Researcher: The target is a ParB N-terminal domain-containing protein from Hymenobacter: MSDDYKIKWLKKPKKHDYKAATTYLSLLYKADLAKQMVKELEETSSSDFQAKDIFRASALPMLDTGNRYVEQEYNKITRGEKLAPLLLVRDSANTKVTIADGYHRLCAVYAVNEDAAIRCKIV

The starting nanobody, numbered sequentially, is: DVQLVESGGGVVQPGGSLRLSCVASGYVSSFNVMGWYRQAPGKEREKVAHITKKGFTLYADSAKGRFTISRDESKNTVYLQMNSLRPEDTAAYYCRAYDVRIQRAYWGQGTLVTVSS

This is the structural model for those sequences.
């Protein structure tokens, strides 16, 4: 078990993370636009934002302890495993950010350190 | 200065229960992670359990199902409820508080737990 709780990040999202983001964004946007957003996410460089700021901008609740998917991401942190970067889409019209992929990772990281830098791709 | 003070150790028969407490004091108002470690004679210190500010827990396999860690943020206190105690649980138990922002650990002085018939 890791005693330093350091958050480690992969350099790039995994292929299936982009597929998950496409599926989710297709609920919010027409399929062609969702695919275009994900293509832009693939091509953009990574940025870092604090966990607390992403949380606030998303307006999403912190998921409770016992959420199986948050626990899985939390266990990765305790084992020192690298997490995949988050995929974010700006919703400027509503002054919010959409988390296209990585909501459970955000919750797990926030539970350890709300000030932690989160590796992201954002469009 | 940060100080961690444990209490609740003692002598108990196998199958018994004890509740350990650890109060943090000093100018650090809150720790990201608090936990319990133990060291039996002739063995290395080992993690027993930890808990985050948000209530996420991790237990060593030897503790799962028997021990429960909890935390009271208003009192800056962490607890370890130890049930179904076995002679193998005999050890000095240490509280640890970790500040992830400065990557620093703080340790208590320890409290002795003896489980014997």
């Amino acid at each position: 078990m890791s005693d330093d709780y350091k958050i480690k990040w992969l350099k790039k999202p995994k292929k299936h993370d982009y597929k998950a983001a496409t599926t989710y964004l297709s609920l919010l946007y027409k399929a062609d636009l969702a695919k275009q957003m994900v293509k832009e996410l693939e091509e953009t460089s990574s940025s870092d934002f604090q966990a607390k700021d992403i949380f606030r901008a998303s307006a999403l609740p912190m998921l409770d302890t016992g959420n199986r998917y948050v626990e899985q991401e939390y266990n990765k942190i305790t084992r020192g495993e690298k997490l995949a970067p988050l995929l974010l889409v700006r919703d400027s019209a509503n002054t919010k950010v959409t988390i296209a992929d990585g909501y459970h990772r955000l919750c797990a990281v926030y539970a350890v350190n709300e000030d932690a830098a989160i590796r992201c791709k954002i469009v | 200065d940060v100080q961690l003070v444990e209490s609740g150790g003692g002598v108990v028969q196998p199958g018994g229960s004890l509740r350990l407490s650890c109060v943090a004091s000093g100018y650090v108002s809150s720790f990201n992670v608090m936990g319990w470690y133990r060291q039996a004679p002739g063995k290395e210190r080992e993690k027993v359990a930890h808990i985050t500010k948000k209530g996420f827990t991790l237990y060593a396999d030897s503790a799962k199902g028997r021990f429960t860690i909890s935390r009271d943020e208003s009192k800056n206190t962490v607890y370890l409820q130890m049930n179904s105690l076995r002679p193998e649980d005999t050890a000095a138990y240490y509280c640890r508080a970790y500040d992830v922002r400065i990557q620093r650990a703080y340790w208590g002085q320890g409290t002795l737990v003896t489980v014997s018939s």

Modeller: All structures and binding outcomes here are computed predictions, with nothing measured in an assay.

Researcher: What happens with T52F and G55N in the nanobody's CDR2?

Modeller: Predicted affinity is lower. T52 lies against the target's Y74 and hydrogen bonds to its A111 backbone. Phenylalanine packs on both and reaches V112, but cannot make that bond, and the pose shifts. N55 loses glycine's faint contact with target T65. New salt bridges elsewhere apparently do not compensate, and the starting design remains the baseline.

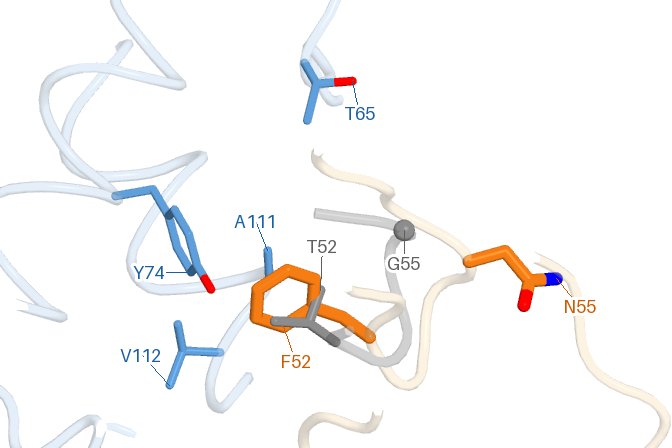
T52F and G55N near target T65, Y74, A111 and V112, with old side chains gray, new ones orange and target residues blue. Only one of the repeated predictions is pictured each time, with dashes for its possible hydrogen bonds; only those that persist from model to model count as bonds in the text.

Researcher: What about T52V, K54N and F56H, all in CDR2?

Modeller: This mutant is predicted to bind much more weakly, and has no reliable pose. In the baseline, K54 rests on the target's M62, Y110 and A111, while F56 covers M62, T65, V70, Y74 and A111. More polar replacements may suit that largely hydrophobic patch poorly, and valine removes the hydroxyl at 52. Their effects cannot be separated.

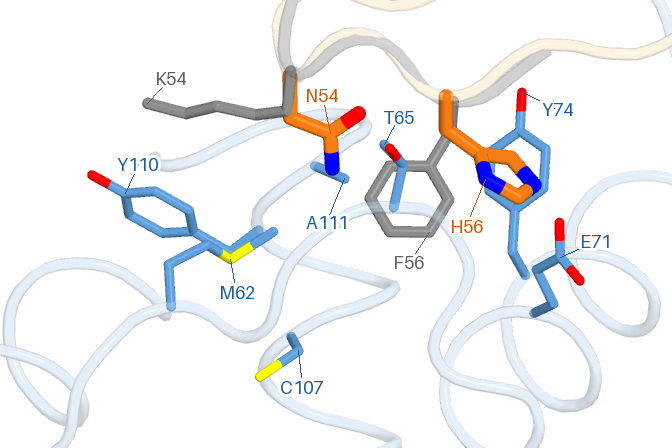
F56H and K54N overlaid on the baseline pose, near target M62, Y74, Y110 and A111.

Researcher: And V33A in CDR1, L58E in CDR2 and Q103A in CDR3?

Modeller: Predicted affinity is far lower, with no dependable placement on the target. V33 normally packs against target Y5, L58 against M1 and T78, and Q103 grazes K6. Shrinking one nonpolar contact and putting a charge into another could both be costly.

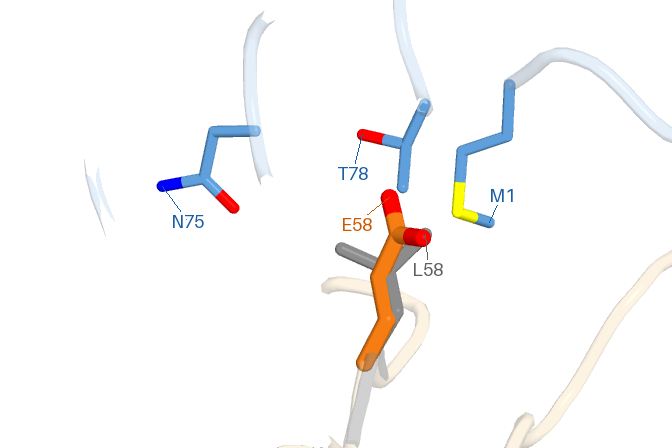
L58E overlaid on the baseline pose, beside target M1, N75 and T78.

Researcher: How do V33I and L58F fare?

Modeller: Predicted affinity is about the same. Isoleucine keeps valine's contact with target Y5, while F58 only brushes T78, where leucine packed on both T78 and M1. These larger nonpolar side chains seem tolerated without adding anything, so the baseline stays.

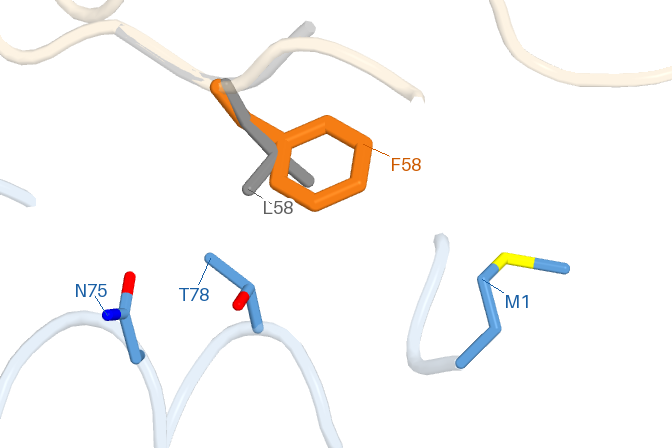
L58F beside target M1, N75 and T78.

Researcher: What about V33Y with T57I in CDR2?

Modeller: The pair is predicted to bind far more weakly, and its pose is uncertain. Tyrosine may be too bulky for the space valine occupies against target Y5. T57 has only a marginal contact with Y74 to lose, though this mutant alone cannot assign the blame.

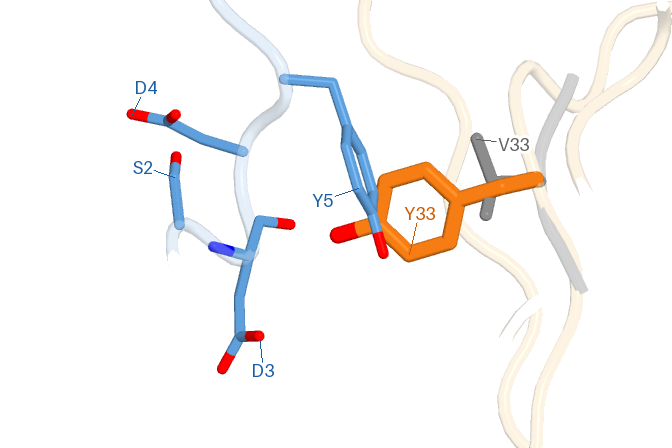
V33Y overlaid on the baseline pose, near target S2, D3, D4 and Y5.

Researcher: What comes of S30G in CDR1 with V100T and I102T in CDR3?

Modeller: There is little change in predicted affinity. Positions 30 and 102 make no consistent target contact before or after. T100 keeps valine's packing on target N113, adds a hydrogen bond to it and touches Y5. The extra contacts bring no evident gain, and none of these mutations is kept.

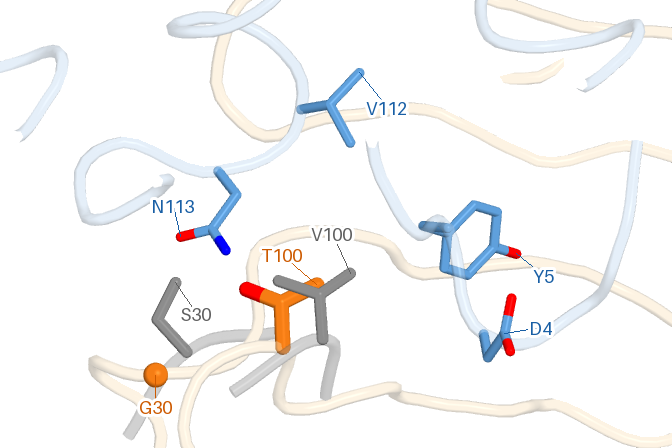
V100T and S30G, with target D4, Y5, V112 and N113.

Researcher: And F56S with Y98H in CDR3?

Modeller: Predicted affinity is much lower, and no convincing pose emerges. Serine gives up the ring that covers the target's patch around M62, V70 and Y74. Histidine puts a smaller, more polar ring where Y98 lies against target D4 and Y5. Packing plausibly suffers at both sites.

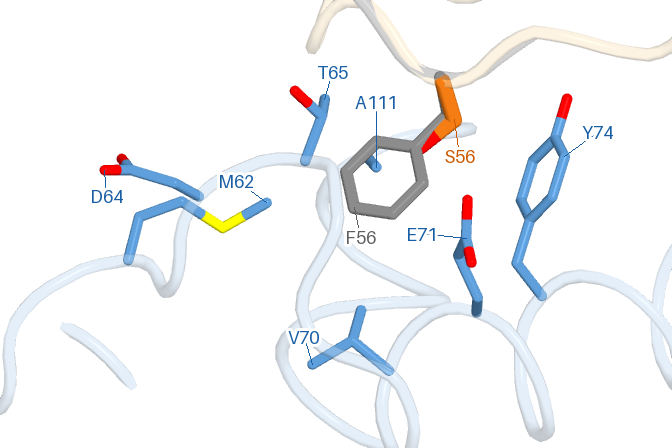
F56S overlaid on the baseline pose, near target M62, T65, V70, Y74 and A111.

Researcher: What do T52S and F56Y do?

Modeller: Together they are predicted to bind much more weakly, without a trustworthy pose. Serine keeps a hydroxyl but drops a methyl group near target Y74, and tyrosine adds a hydroxyl to a ring surrounded by mostly nonpolar target residues. That such small changes matter suggests a close fit at one or both positions.

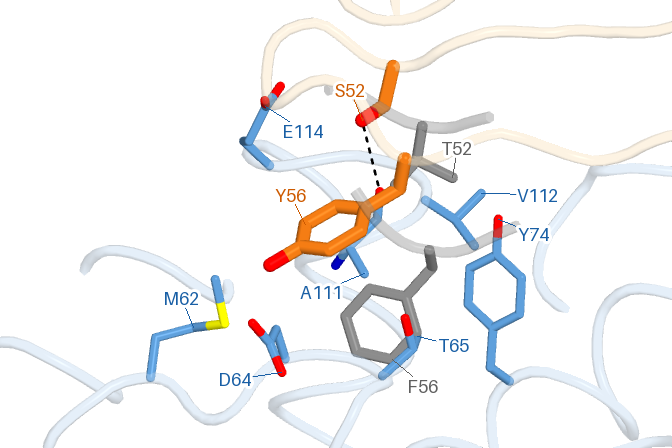
F56Y and T52S near target M62, T65, Y74 and A111.

Researcher: Suppose V33I and L58F are joined by R101T in CDR3?

Modeller: Predicted binding is essentially level with the baseline, which stays. I33 again packs on target Y5, and this time F58 keeps leucine's contacts with M1 and T78. Threonine loses the glancing contact between R101 and target D115, so that contact looks dispensable.

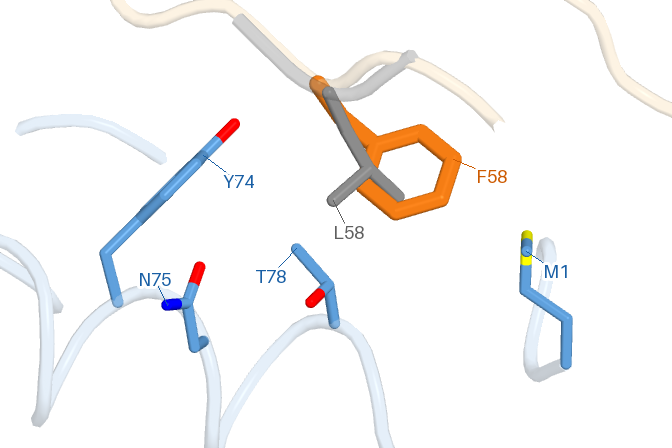
L58F among target M1, Y74, N75 and T78.

Researcher: What about N32S in CDR1 and R96Q in CDR3?

Modeller: This mutant is predicted to bind more weakly. N32 hydrogen bonds to the target's V112 backbone, while R96 packs on D3 and bonds to its backbone. Neither replacement holds a steady contact, probably because both are shorter. Glutamine also removes a positive charge beside the target's acidic N-terminal loop.

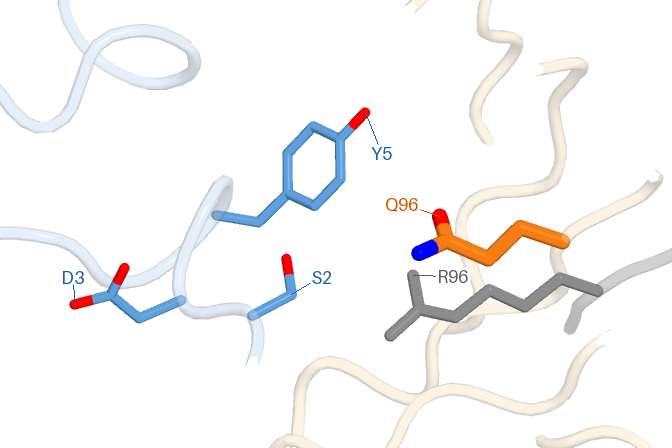
R96Q beside target S2, D3 and Y5.

Researcher: And K54Y, R96H and R101D?

Modeller: Predicted affinity is far lower, with no settled pose. Tyrosine puts a bulky ring where lysine lies along target M62, Y110 and A111. Histidine probably cannot reach D3 as arginine does, and D101 brings a negative charge near target D115. Any of these could contribute.

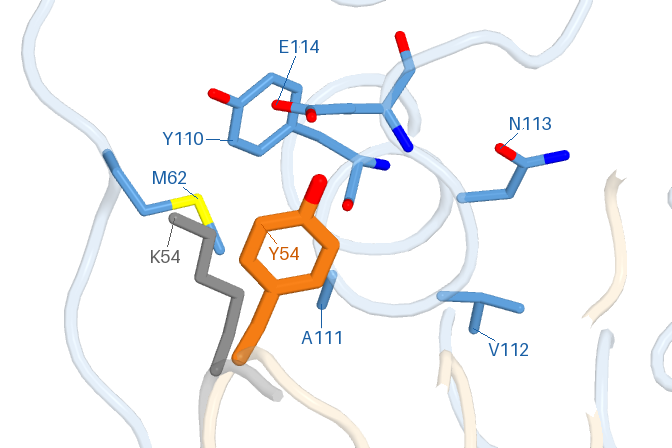
K54Y overlaid on the baseline pose, near target M62, Y110, A111 and E114.

Researcher: How does N32L fare with H50Y in CDR2?

Modeller: The mutant is predicted to bind far more weakly and cannot be placed reliably. Leucine has no side-chain group to replace N32's hydrogen bond to target V112. H50 bonds to the target's Y5 and Y74, and a longer tyrosine may crowd the space between them.

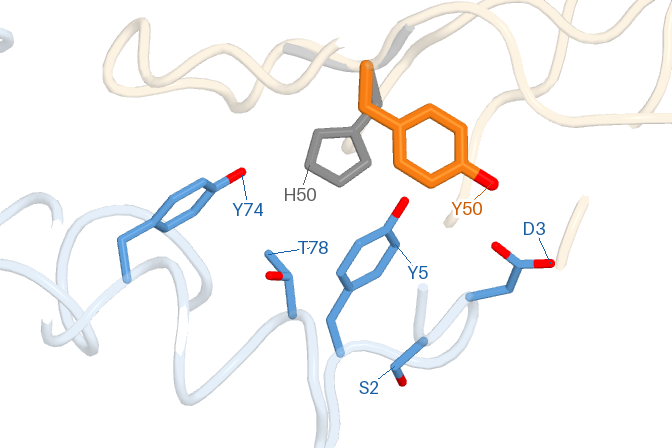
H50Y overlaid on the baseline pose, near target D3, Y5, Y74 and T78.

Researcher: What about V33I with R101D?

Modeller: Predicted affinity is much lower, and the pose is again unreliable. Isoleucine has been tolerated against target Y5 in other mutants, which points to R101D. Since threonine at 101 was also tolerated, the trouble is more likely the added negative charge, perhaps repelled by target D115, than the missing arginine.

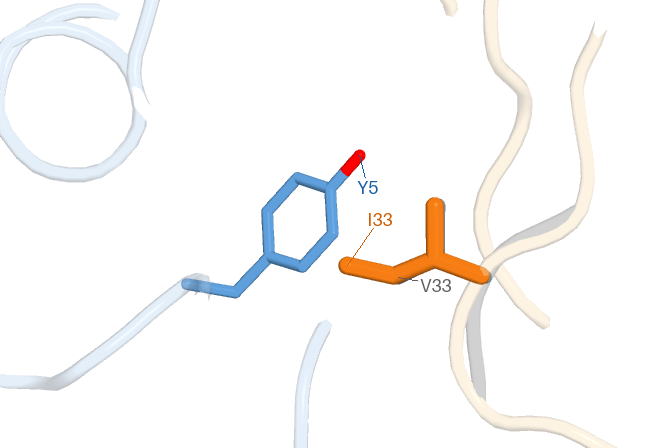
V33I overlaid on the baseline pose, next to target Y5.

Researcher: And S30G with K54I?

Modeller: Predicted affinity is higher, and this becomes the baseline. Position 30 still has no stable target contact, and S30G appeared earlier in a neutral mutant, so K54I is the likelier cause. Isoleucine packs on target M62 and A111, though no longer on Y110. A compact, uncharged hydrocarbon may suit this patch better than lysine, polar asparagine or bulky tyrosine.

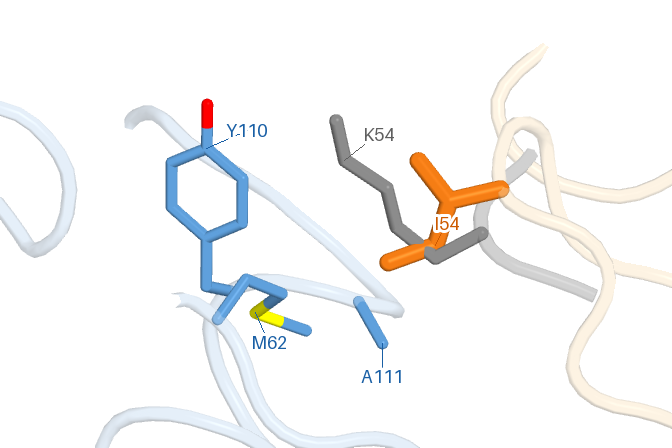
K54I with target M62, Y110 and A111.

Researcher: On that baseline, what do H50V, L58I and Y98F do?

Modeller: They are predicted to bind more tightly, and all three are carried forward. V50 gives up histidine's hydrogen bonds to target Y5 and Y74 and packs on Y74 instead. I58 moves from M1 and T78 to E71 and Y74 on the target's helix. F98 keeps tyrosine's contacts with D4 and Y5, so the hydroxyl seems unnecessary.

Elsewhere, the binder's I54 reaches Y110, V33 touches V112 and the T57 backbone bonds to T65, while T52 and F56 lose contact with Y74. The gain may come from this repacking, but no single mutation can be credited.

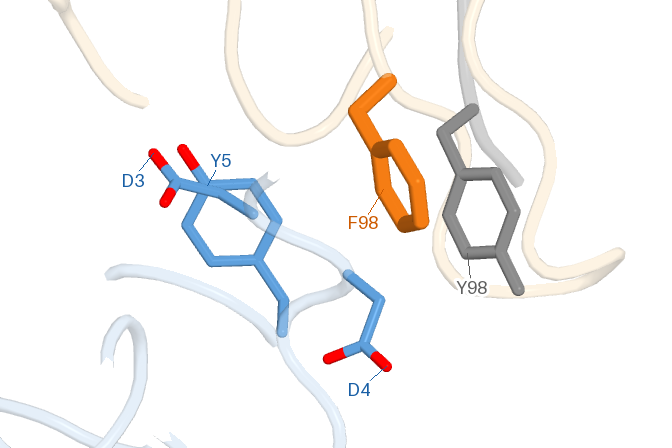
Y98F beside target D3, D4 and Y5.

Researcher: What about V50E and T57I?

Modeller: Predicted affinity is higher, making this the new baseline. E50 packs on target Y5 and Y74 and restores hydrogen bonds to both, as a carboxylate readily accepts them from tyrosine hydroxyls. That may outweigh its closeness to the like-charged target D3, which loses its bond to the binder's Y37.

I57 keeps the backbone bond to target T65 and trades threonine's side-chain bond for packing. The binder's G55 also gains a backbone bond to T65, and T52 and F56 return to Y74. T57I's presence here suggests that V33Y was the problem in their earlier pairing, although the background differs.

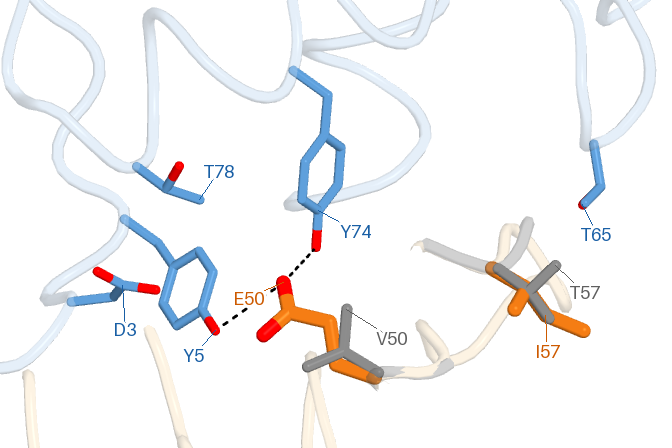
V50E and T57I with target D3, Y5, T65, Y74 and T78.

Researcher: How do N32F and F98W fare?

Modeller: The mutant is predicted to bind much more weakly, so the baseline stands. F32 loses the hydrogen bond to target V112 and finds no steady contact in return. W98 still packs on D4 and Y5, but the binder's Q103 loses its bond to the D4 backbone, perhaps displaced by the larger ring.

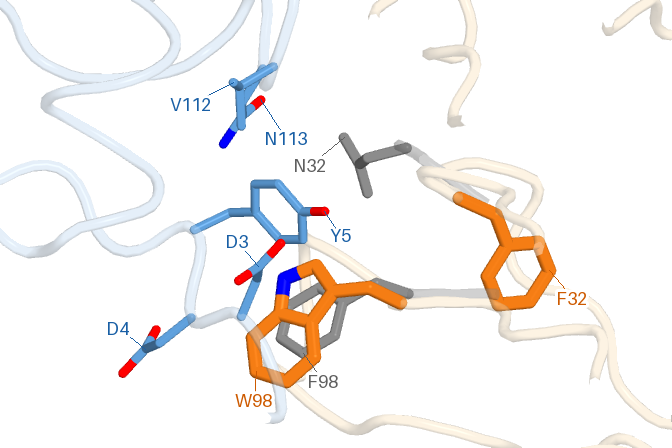
F98W and N32F near target D4, Y5, V112 and N113.

Researcher: And F56A with F98N?

Modeller: Predicted affinity is far lower. F56 spans target M62, D64, T65, V70, Y74 and A111, whereas alanine only skims T65 and A111. N98 keeps Y5 but loses D4, and the bonds from the binder's G55 and Q103 disappear. Minor new packing by I58 and V100 apparently cannot replace the two rings.

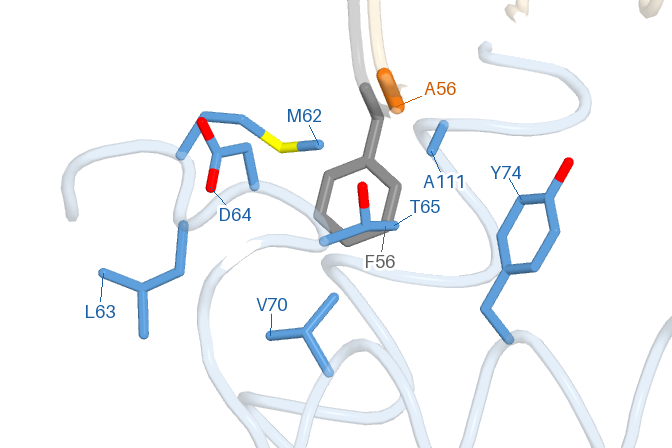
F56A near target M62, T65, V70, Y74 and A111.

Researcher: Which design is best overall?

Modeller: The one carrying S30G, H50E, K54I, T57I, L58I and Y98F, which is predicted to bind far more tightly than the start: DVQLVESGGGVVQPGGSLRLSCVASGYVSGFNVMGWYRQAPGKEREKVAEITKIGFIIYADSAKGRFTISRDESKNTVYLQMNSLRPEDTAAYYCRAFDVRIQRAYWGQGTLVTVSS

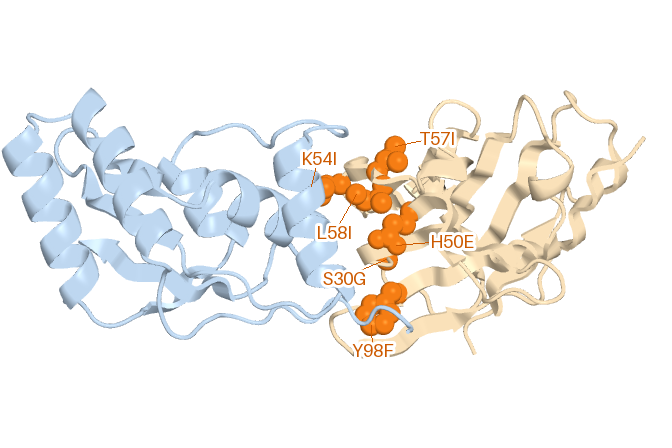
The final complex, with the target pale blue, the binder pale orange and side chains that differ from the start as orange spheres.

Researcher: What does this target want from a binder?

Modeller: The predictions favor a close, largely nonpolar CDR2 fit against the target's M62, V70, Y74 and A111. That means phenylalanine at binder position 56, isoleucine at 54, 57 and 58, and threonine at 52 to bond with the A111 backbone. Glutamate at 50 engages both Y5 and Y74, although valine also appears in an improved design.

Against the target's N-terminal loop, they favor valine or isoleucine at 33 and phenylalanine at 98 for packing on Y5, with R96 and framework K47 meeting D3. N32 supplies a hydrogen bond to the V112 backbone.

They disfavor replacing N32, T52, F56 or R96, putting tyrosine at 33, 50 or 54, moving to histidine, asparagine or tryptophan at 98, and adding negative charge at 58 or 101. Because the mutations came in groups, these are inferences from combinations, with the most consistent support for keeping F56, T52 and N32.